The target is dTDP-4-dehydrorhamnose 3,5-epimerase, a bacterial enzyme of rhamnose biosynthesis. The site centres on a strand running from Arg95 to Leu100, with Leu7 nearby and acidic loop residues at Glu105, Asp152 and Asp154.

Target sequence: MLQATELLPGAFHVPLARLADARGAFVKTHAVGALARLGLHFELREEFYSLSRRDVIRGMHLQLPPHDHDKIVYCPQGRALDVLLDLRRGKGYGRSRGVLLDAREPALVFIPRGVAHGFKALEDDTLMVYKVSSEHAPTHDAGVRWDSFGFDWDCAAPLTSERDRRHPALAEFDSPF

Starting 73-residue minibinder: MKATAELEKSDGSKETIEIDYEEDEDLFDVLQREMLKRADVVKANDLLDIKGRIVARAKTKDGGIHILSNISA

The binder's third strand pairs with the target's central strand, while its first helix meets the target's Arg95 and Arg97. All structures and outcomes are computed, not measured, and reflect how a predictive model rates each interface. Each design is made from the reference, the best so far, and compared with it.

## Design 1

Problem: What happens with arginine in place of both Asn45 and Lys59, on the binder's third and fourth strands?

Solution: The ranking hardly moves, and the reference stays. Arg45 keeps a hydrogen bond to the target's Asp152 backbone but stops packing against Phe151 and Asp152. Arg59 pairs only with the target's Asp154, whereas lysine also reaches Asp152.

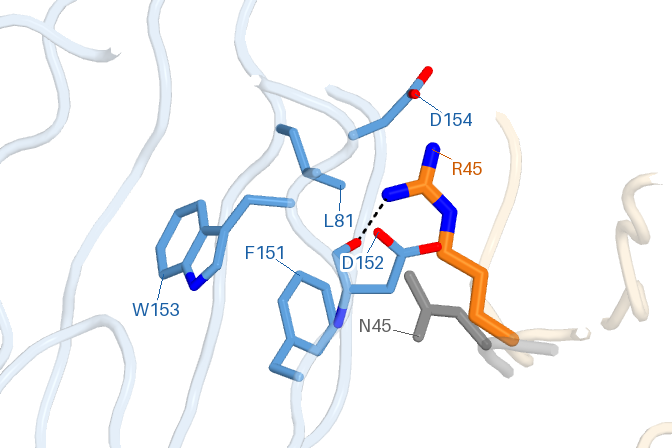
Arginine (orange) in place of Asn45 (gray), with target residues including Phe151 and Asp152 in blue. In every panel, a dashed line is a polar contact in that particular model; the discussion ignores those that don't recur across predictions.

## Design 2

Problem: Does lysine in place of Ile67, on the binder's fifth strand, matter?

Solution: Predicted affinity is essentially unchanged, so Ile67 stays. Neither side chain makes lasting contact with the target.

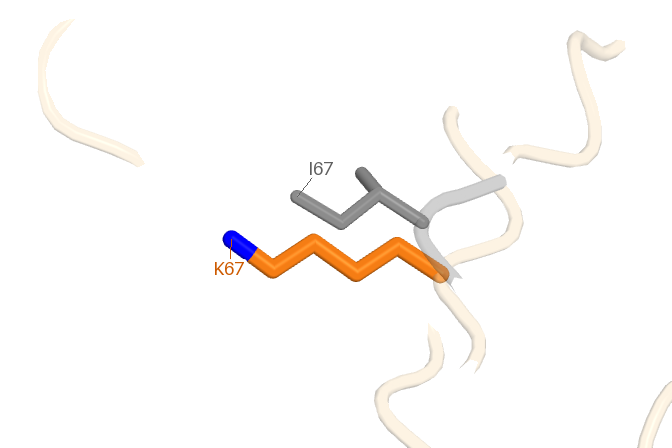
Lysine in place of Ile67, with no target residue near enough to draw.

## Design 3

Problem: How does glutamate fare in place of Leu47, on the binder's third strand?

Solution: It ranks better and becomes the reference. Leucine lies against the target's Gly98 and Leu100, glutamate only against Gly98, and the binder's Lys51 stops packing against the target's Glu105. These lost contacts do not explain the gain.

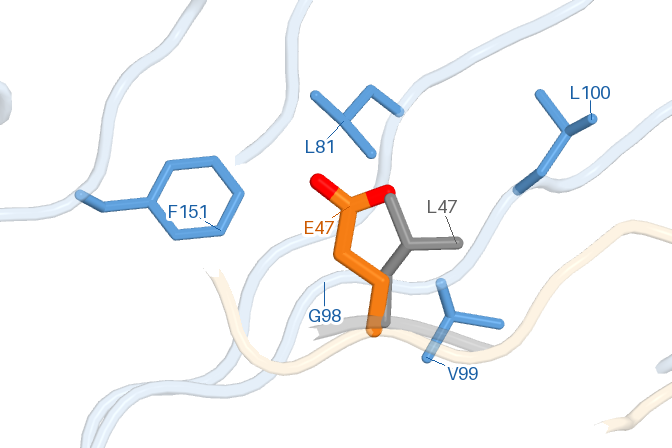
Glutamate in place of Leu47, near the target's Gly98 and Leu100.

## Design 4

Problem: What follows from glycine in place of Asp46, on the binder's third strand?

Solution: The design ranks far lower and is dropped. Aspartate forms a salt bridge with the target's Arg97 and a backbone hydrogen bond with Gly98, but the variant cannot be placed reliably. Losing the charge and loosening the strand may be too costly in this sequence context.

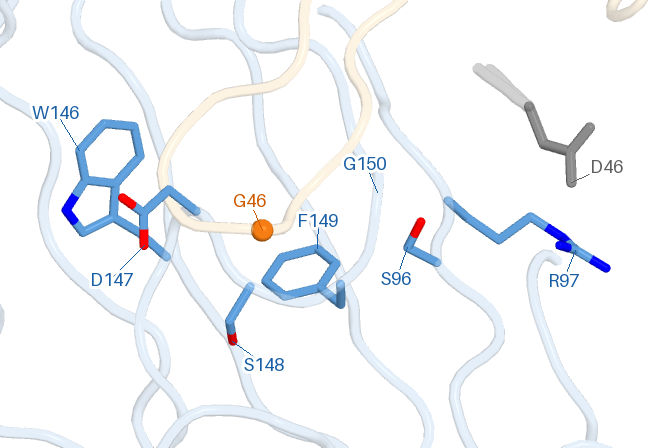
Glycine in place of Asp46, overlaid on the reference pose near the target's Ser96 and Arg97.

## Design 5

Problem: What about leucine in place of Met35, in the binder's first helix, plus proline in place of Ile50, in the loop after its third strand?

Solution: The modelled interface deteriorates sharply, and neither replacement is kept. Position 35 has no stable target contact either way, and proline touches the target's Leu100, Asp102 and Glu105, as isoleucine does. The contacts leave the drop unexplained, and neither replacement can be singled out.

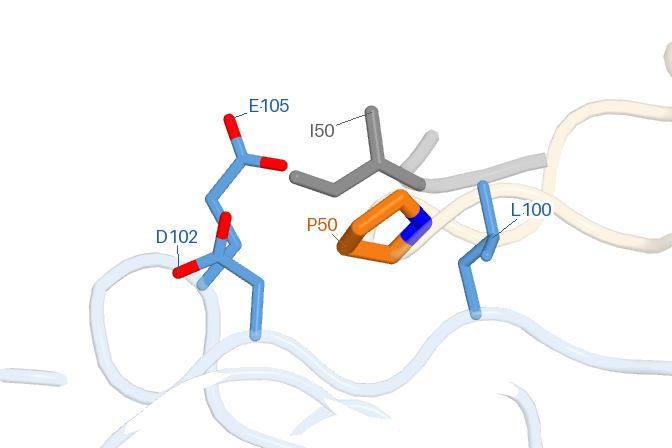
Proline in place of Ile50, beside the target's Leu100, Asp102 and Glu105.

## Design 6

Problem: How does the binder respond to lysine in place of both Glu47 and Ile50?

Solution: It ranks far worse, so the reference stands. Glu47 rests on the target's Gly98, and Ile50 on its Leu100, Asp102 and Glu105, but the variant has no trustworthy placement to compare. The charge reversal, the loss of a hydrophobic side chain, or both could be responsible.

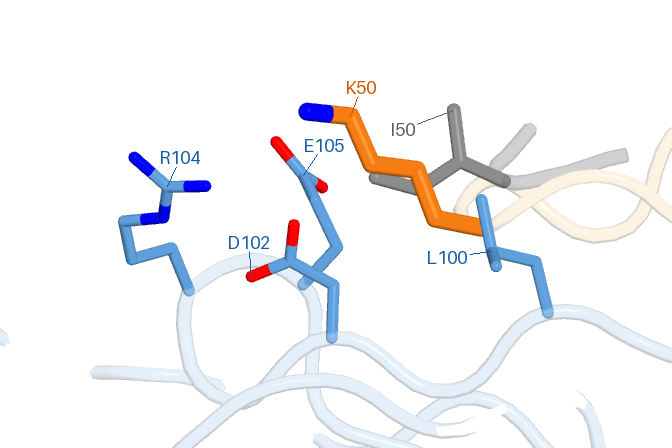
Lysine in place of Ile50, with the target's Leu100, Asp102, Arg104 and Glu105.

## Design 7

Problem: What does leucine do in place of Phe28, in the binder's first helix?

Solution: Predicted affinity falls, and Phe28 stays. The aromatic ring spans the target's Leu7 and Arg97, whereas leucine reaches only Arg97. The binder's Ile50 also loses touch with the target's Asp102. Leucine is probably too small to cover this patch.

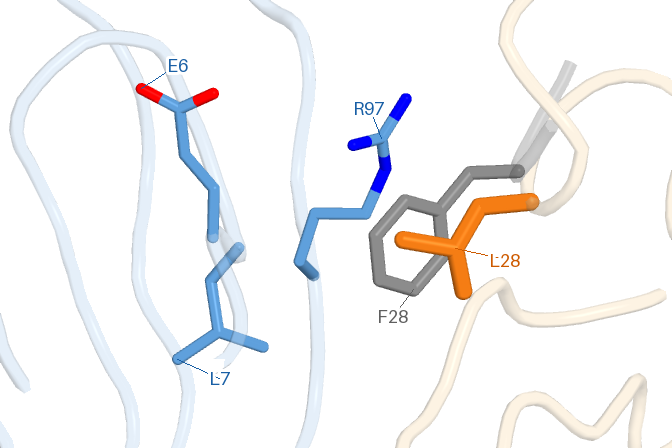
Leucine in place of Phe28, near the target's Leu7 and Arg97.

## Design 8

Problem: Where does phenylalanine in place of the binder's Glu47 rank?

Solution: It ranks lower, and Glu47 remains. The ring keeps contact with the target's Gly98 and adds Leu100, while the binder's Arg57 gains a salt bridge to the target's Asp152. Yet both hydrophobic residues tried here trail glutamate, suggesting that this position gains little from extra packing.

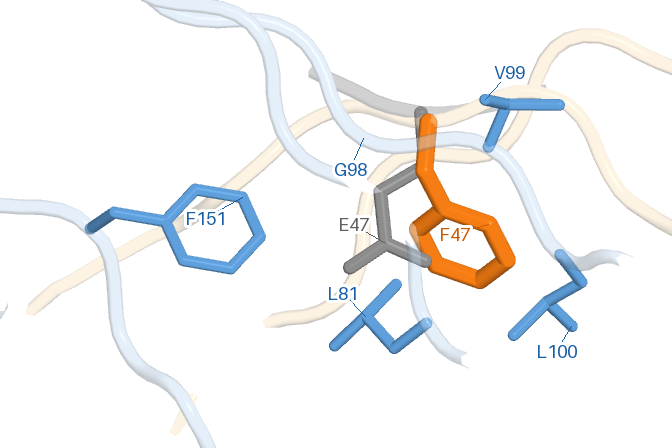
Phenylalanine in place of Glu47, near the target's Gly98 and Leu100.

## Design 9

Problem: What is the effect of tyrosine in place of the binder's Asp46?

Solution: The replacement is predicted to destabilize the complex greatly and is discarded. No dependable binding geometry emerges. A bulky, neutral ring cannot reproduce aspartate's salt bridge to the target's Arg97, and it may crowd the paired strands.

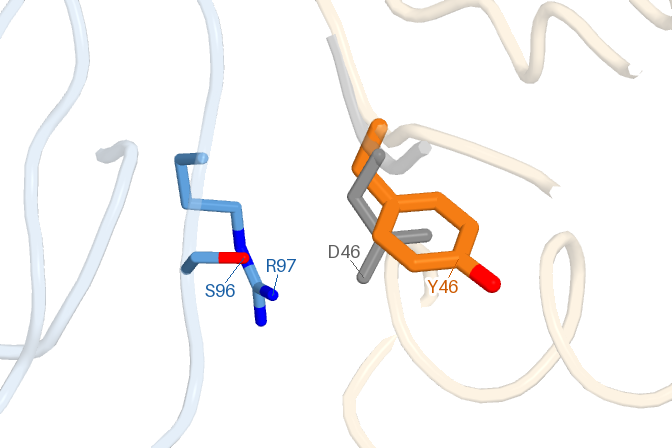
Tyrosine in place of Asp46, with the target's Ser96 and Arg97.

## Design 10

Problem: How does leucine in place of Lys59, on the binder's fourth strand, compare?

Solution: Predicted affinity falls steeply, so lysine stays. Its salt bridge to the target's Asp154 gives way to a glancing contact with Asp152. This acidic loop seems to need a long, positively charged partner.

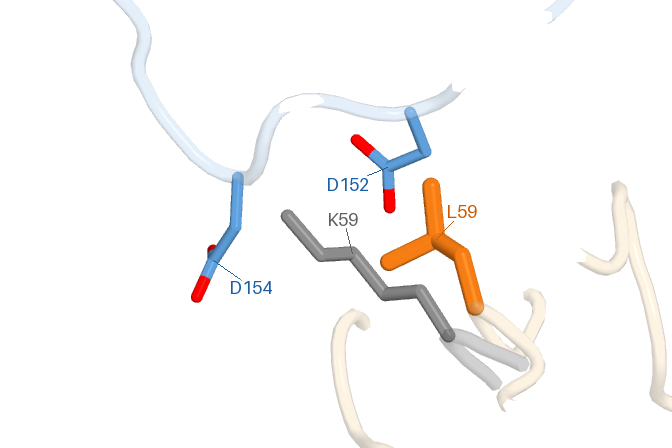
Leucine in place of Lys59, near the target's Asp152 and Asp154.

## Design 11

Problem: What comes of arginine in place of Lys43, on the binder's third strand?

Solution: The design ranks about level, leaving the reference as it is. Both side chains are long and positive, and both lie against the target's Asp152.

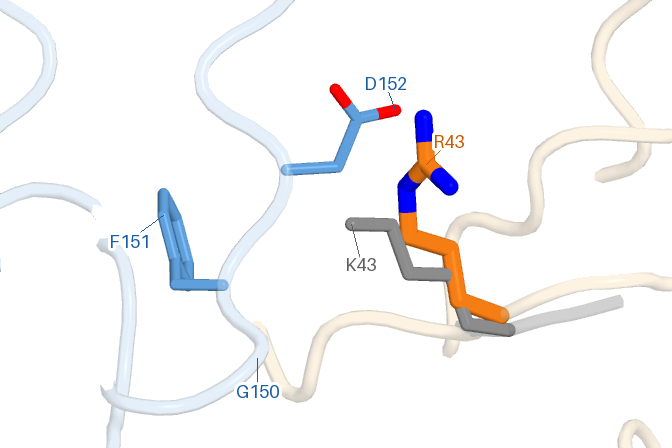
Arginine in place of Lys43, beside the target's Gly150, Phe151 and Asp152.

## Design 12

Problem: What if the binder has both glycine in place of Asp46 and proline in place of Ile50?

Solution: The modelled interface improves, and this becomes the reference. Gly46 keeps the backbone bond to the target's Gly98 but gives up Arg97, and Pro50 touches only the target's Leu100. The binder's Asp26 loses its salt bridge to the target's Arg95, and its Leu48 loses a backbone bond to Leu100.

These losses do not account for the gain. Glycine alone ranks far lower, as does proline alongside Leu35, so the effects depend on context. Perhaps a more flexible strand and a stiffer loop accommodate each other.

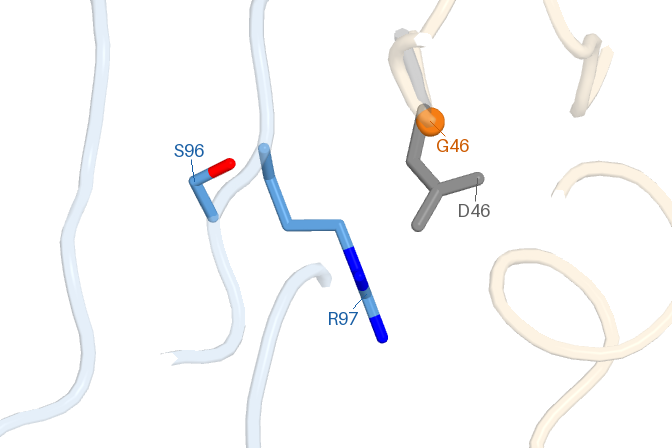
Glycine in place of Asp46, near the target's Ser96 and Arg97.

## Design 13

Problem: How does asparagine do in place of the binder's Lys59?

Solution: It ranks far worse and is set aside. Lysine here bridges to both Asp152 and Asp154 on the target, while asparagine only grazes Asp154. The binder's Leu48 regains its backbone bond to the target's Leu100, but that does not compensate. Polarity without charge or reach appears insufficient.

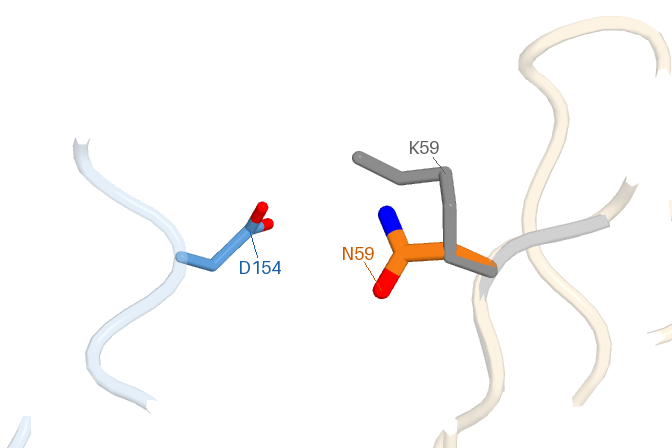
Asparagine in place of Lys59, near the target's Asp154, with the old binder overlaid on the new pose.

## Design 14

Problem: With Gly46 and Pro50 in the binder, what does arginine in place of Lys43 do?

Solution: Predicted affinity falls sharply, and Lys43 stays. Arginine adds a salt bridge to the target's Asp152, and several contacts return elsewhere. However, the binder's Gly46 loses its backbone bond to the target's Gly98, its Asp29 a salt bridge to Arg97, and its Lys59 the packing against Asp152. A previously neutral replacement may now shift the whole interface unfavorably.

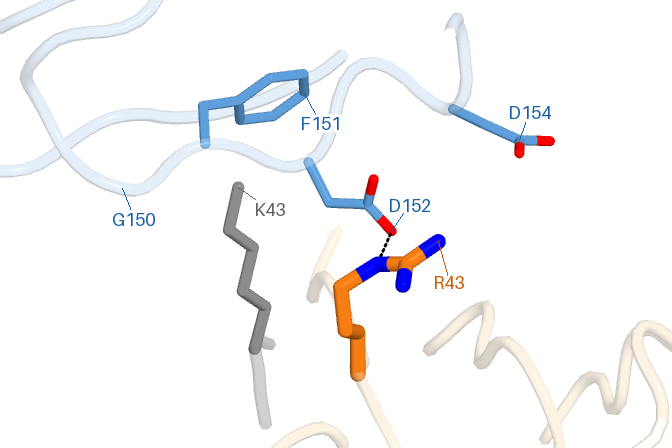
Arginine in place of Lys43, near the target's Asp152 and Asp154.

## Design 15

Problem: What results from lysine in place of Asn45, on the binder's third strand?

Solution: The modelled interface deteriorates, so Asn45 remains. Lysine still touches the target's Phe151 and bonds to the Asp152 backbone, but no longer packs against Asp152. Among other gains and losses, the binder's Phe28 leaves the target's Leu7. Compact asparagine may fit this reference better.

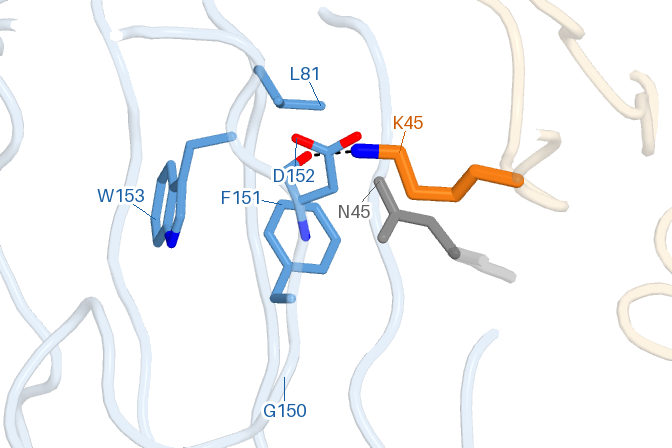
Lysine in place of Asn45, near the target's Phe151 and Asp152.

## Design 16

Problem: What happens with threonine in place of Leu48, on the binder's third strand?

Solution: Predicted affinity rises, and the replacement is kept. Threonine gives up leucine's packing against the target's Thr5, Leu7, His13 and Val99, but its backbone bonds to Leu100 as well as Gly98. The binder's Pro50 gains a backbone hydrogen bond to the target's His13 and contacts with Asp102 and Glu105. Threonine's branched side chain favors strand geometry, which may improve the pairing.

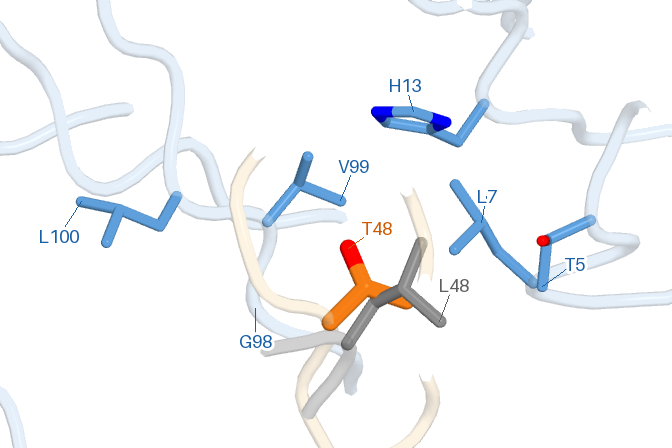
Threonine in place of Leu48, among the target's Thr5, Leu7, His13, Gly98, Val99 and Leu100.

## What the predictions favor

Design 16 is the best overall and ranks far higher than the start, carrying Gly46, Glu47, Thr48 and Pro50.

Final sequence: MKATAELEKSDGSKETIEIDYEEDEDLFDVLQREMLKRADVVKANGETDPKGRIVARAKTKDGGIHILSNISA

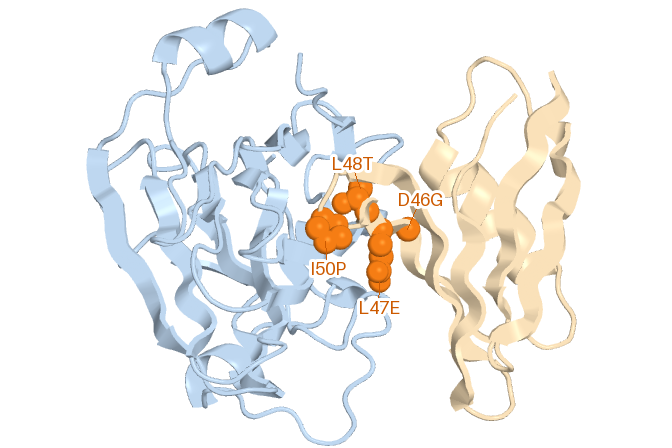
The final complex, with the target pale blue, the binder pale orange and side chains that differ from the start as orange spheres.

The predictions favor a binder strand whose positions 46 and 48 pair, backbone to backbone, with the target's Gly98 and Leu100. Threonine is preferred to leucine at 48, glutamate to hydrophobic residues at 47, and glycine at 46 is favored only alongside Pro50.

On one flank, the binder's aromatic Phe28 covers the target's Leu7 and Arg97, while its acidic Asp26 and Asp29 meet the target's arginines. On the other, the binder's Lys43, compact Asn45 and positively charged Lys59 engage the target's loop from Phe151 to Asp154.

The predictions argue against a neutral residue at binder position 59, a smaller one at 28, tyrosine at 46 and lysines at both 47 and 50. Once Gly46 and Pro50 are present, they also disfavor arginine at 43 and lysine at 45.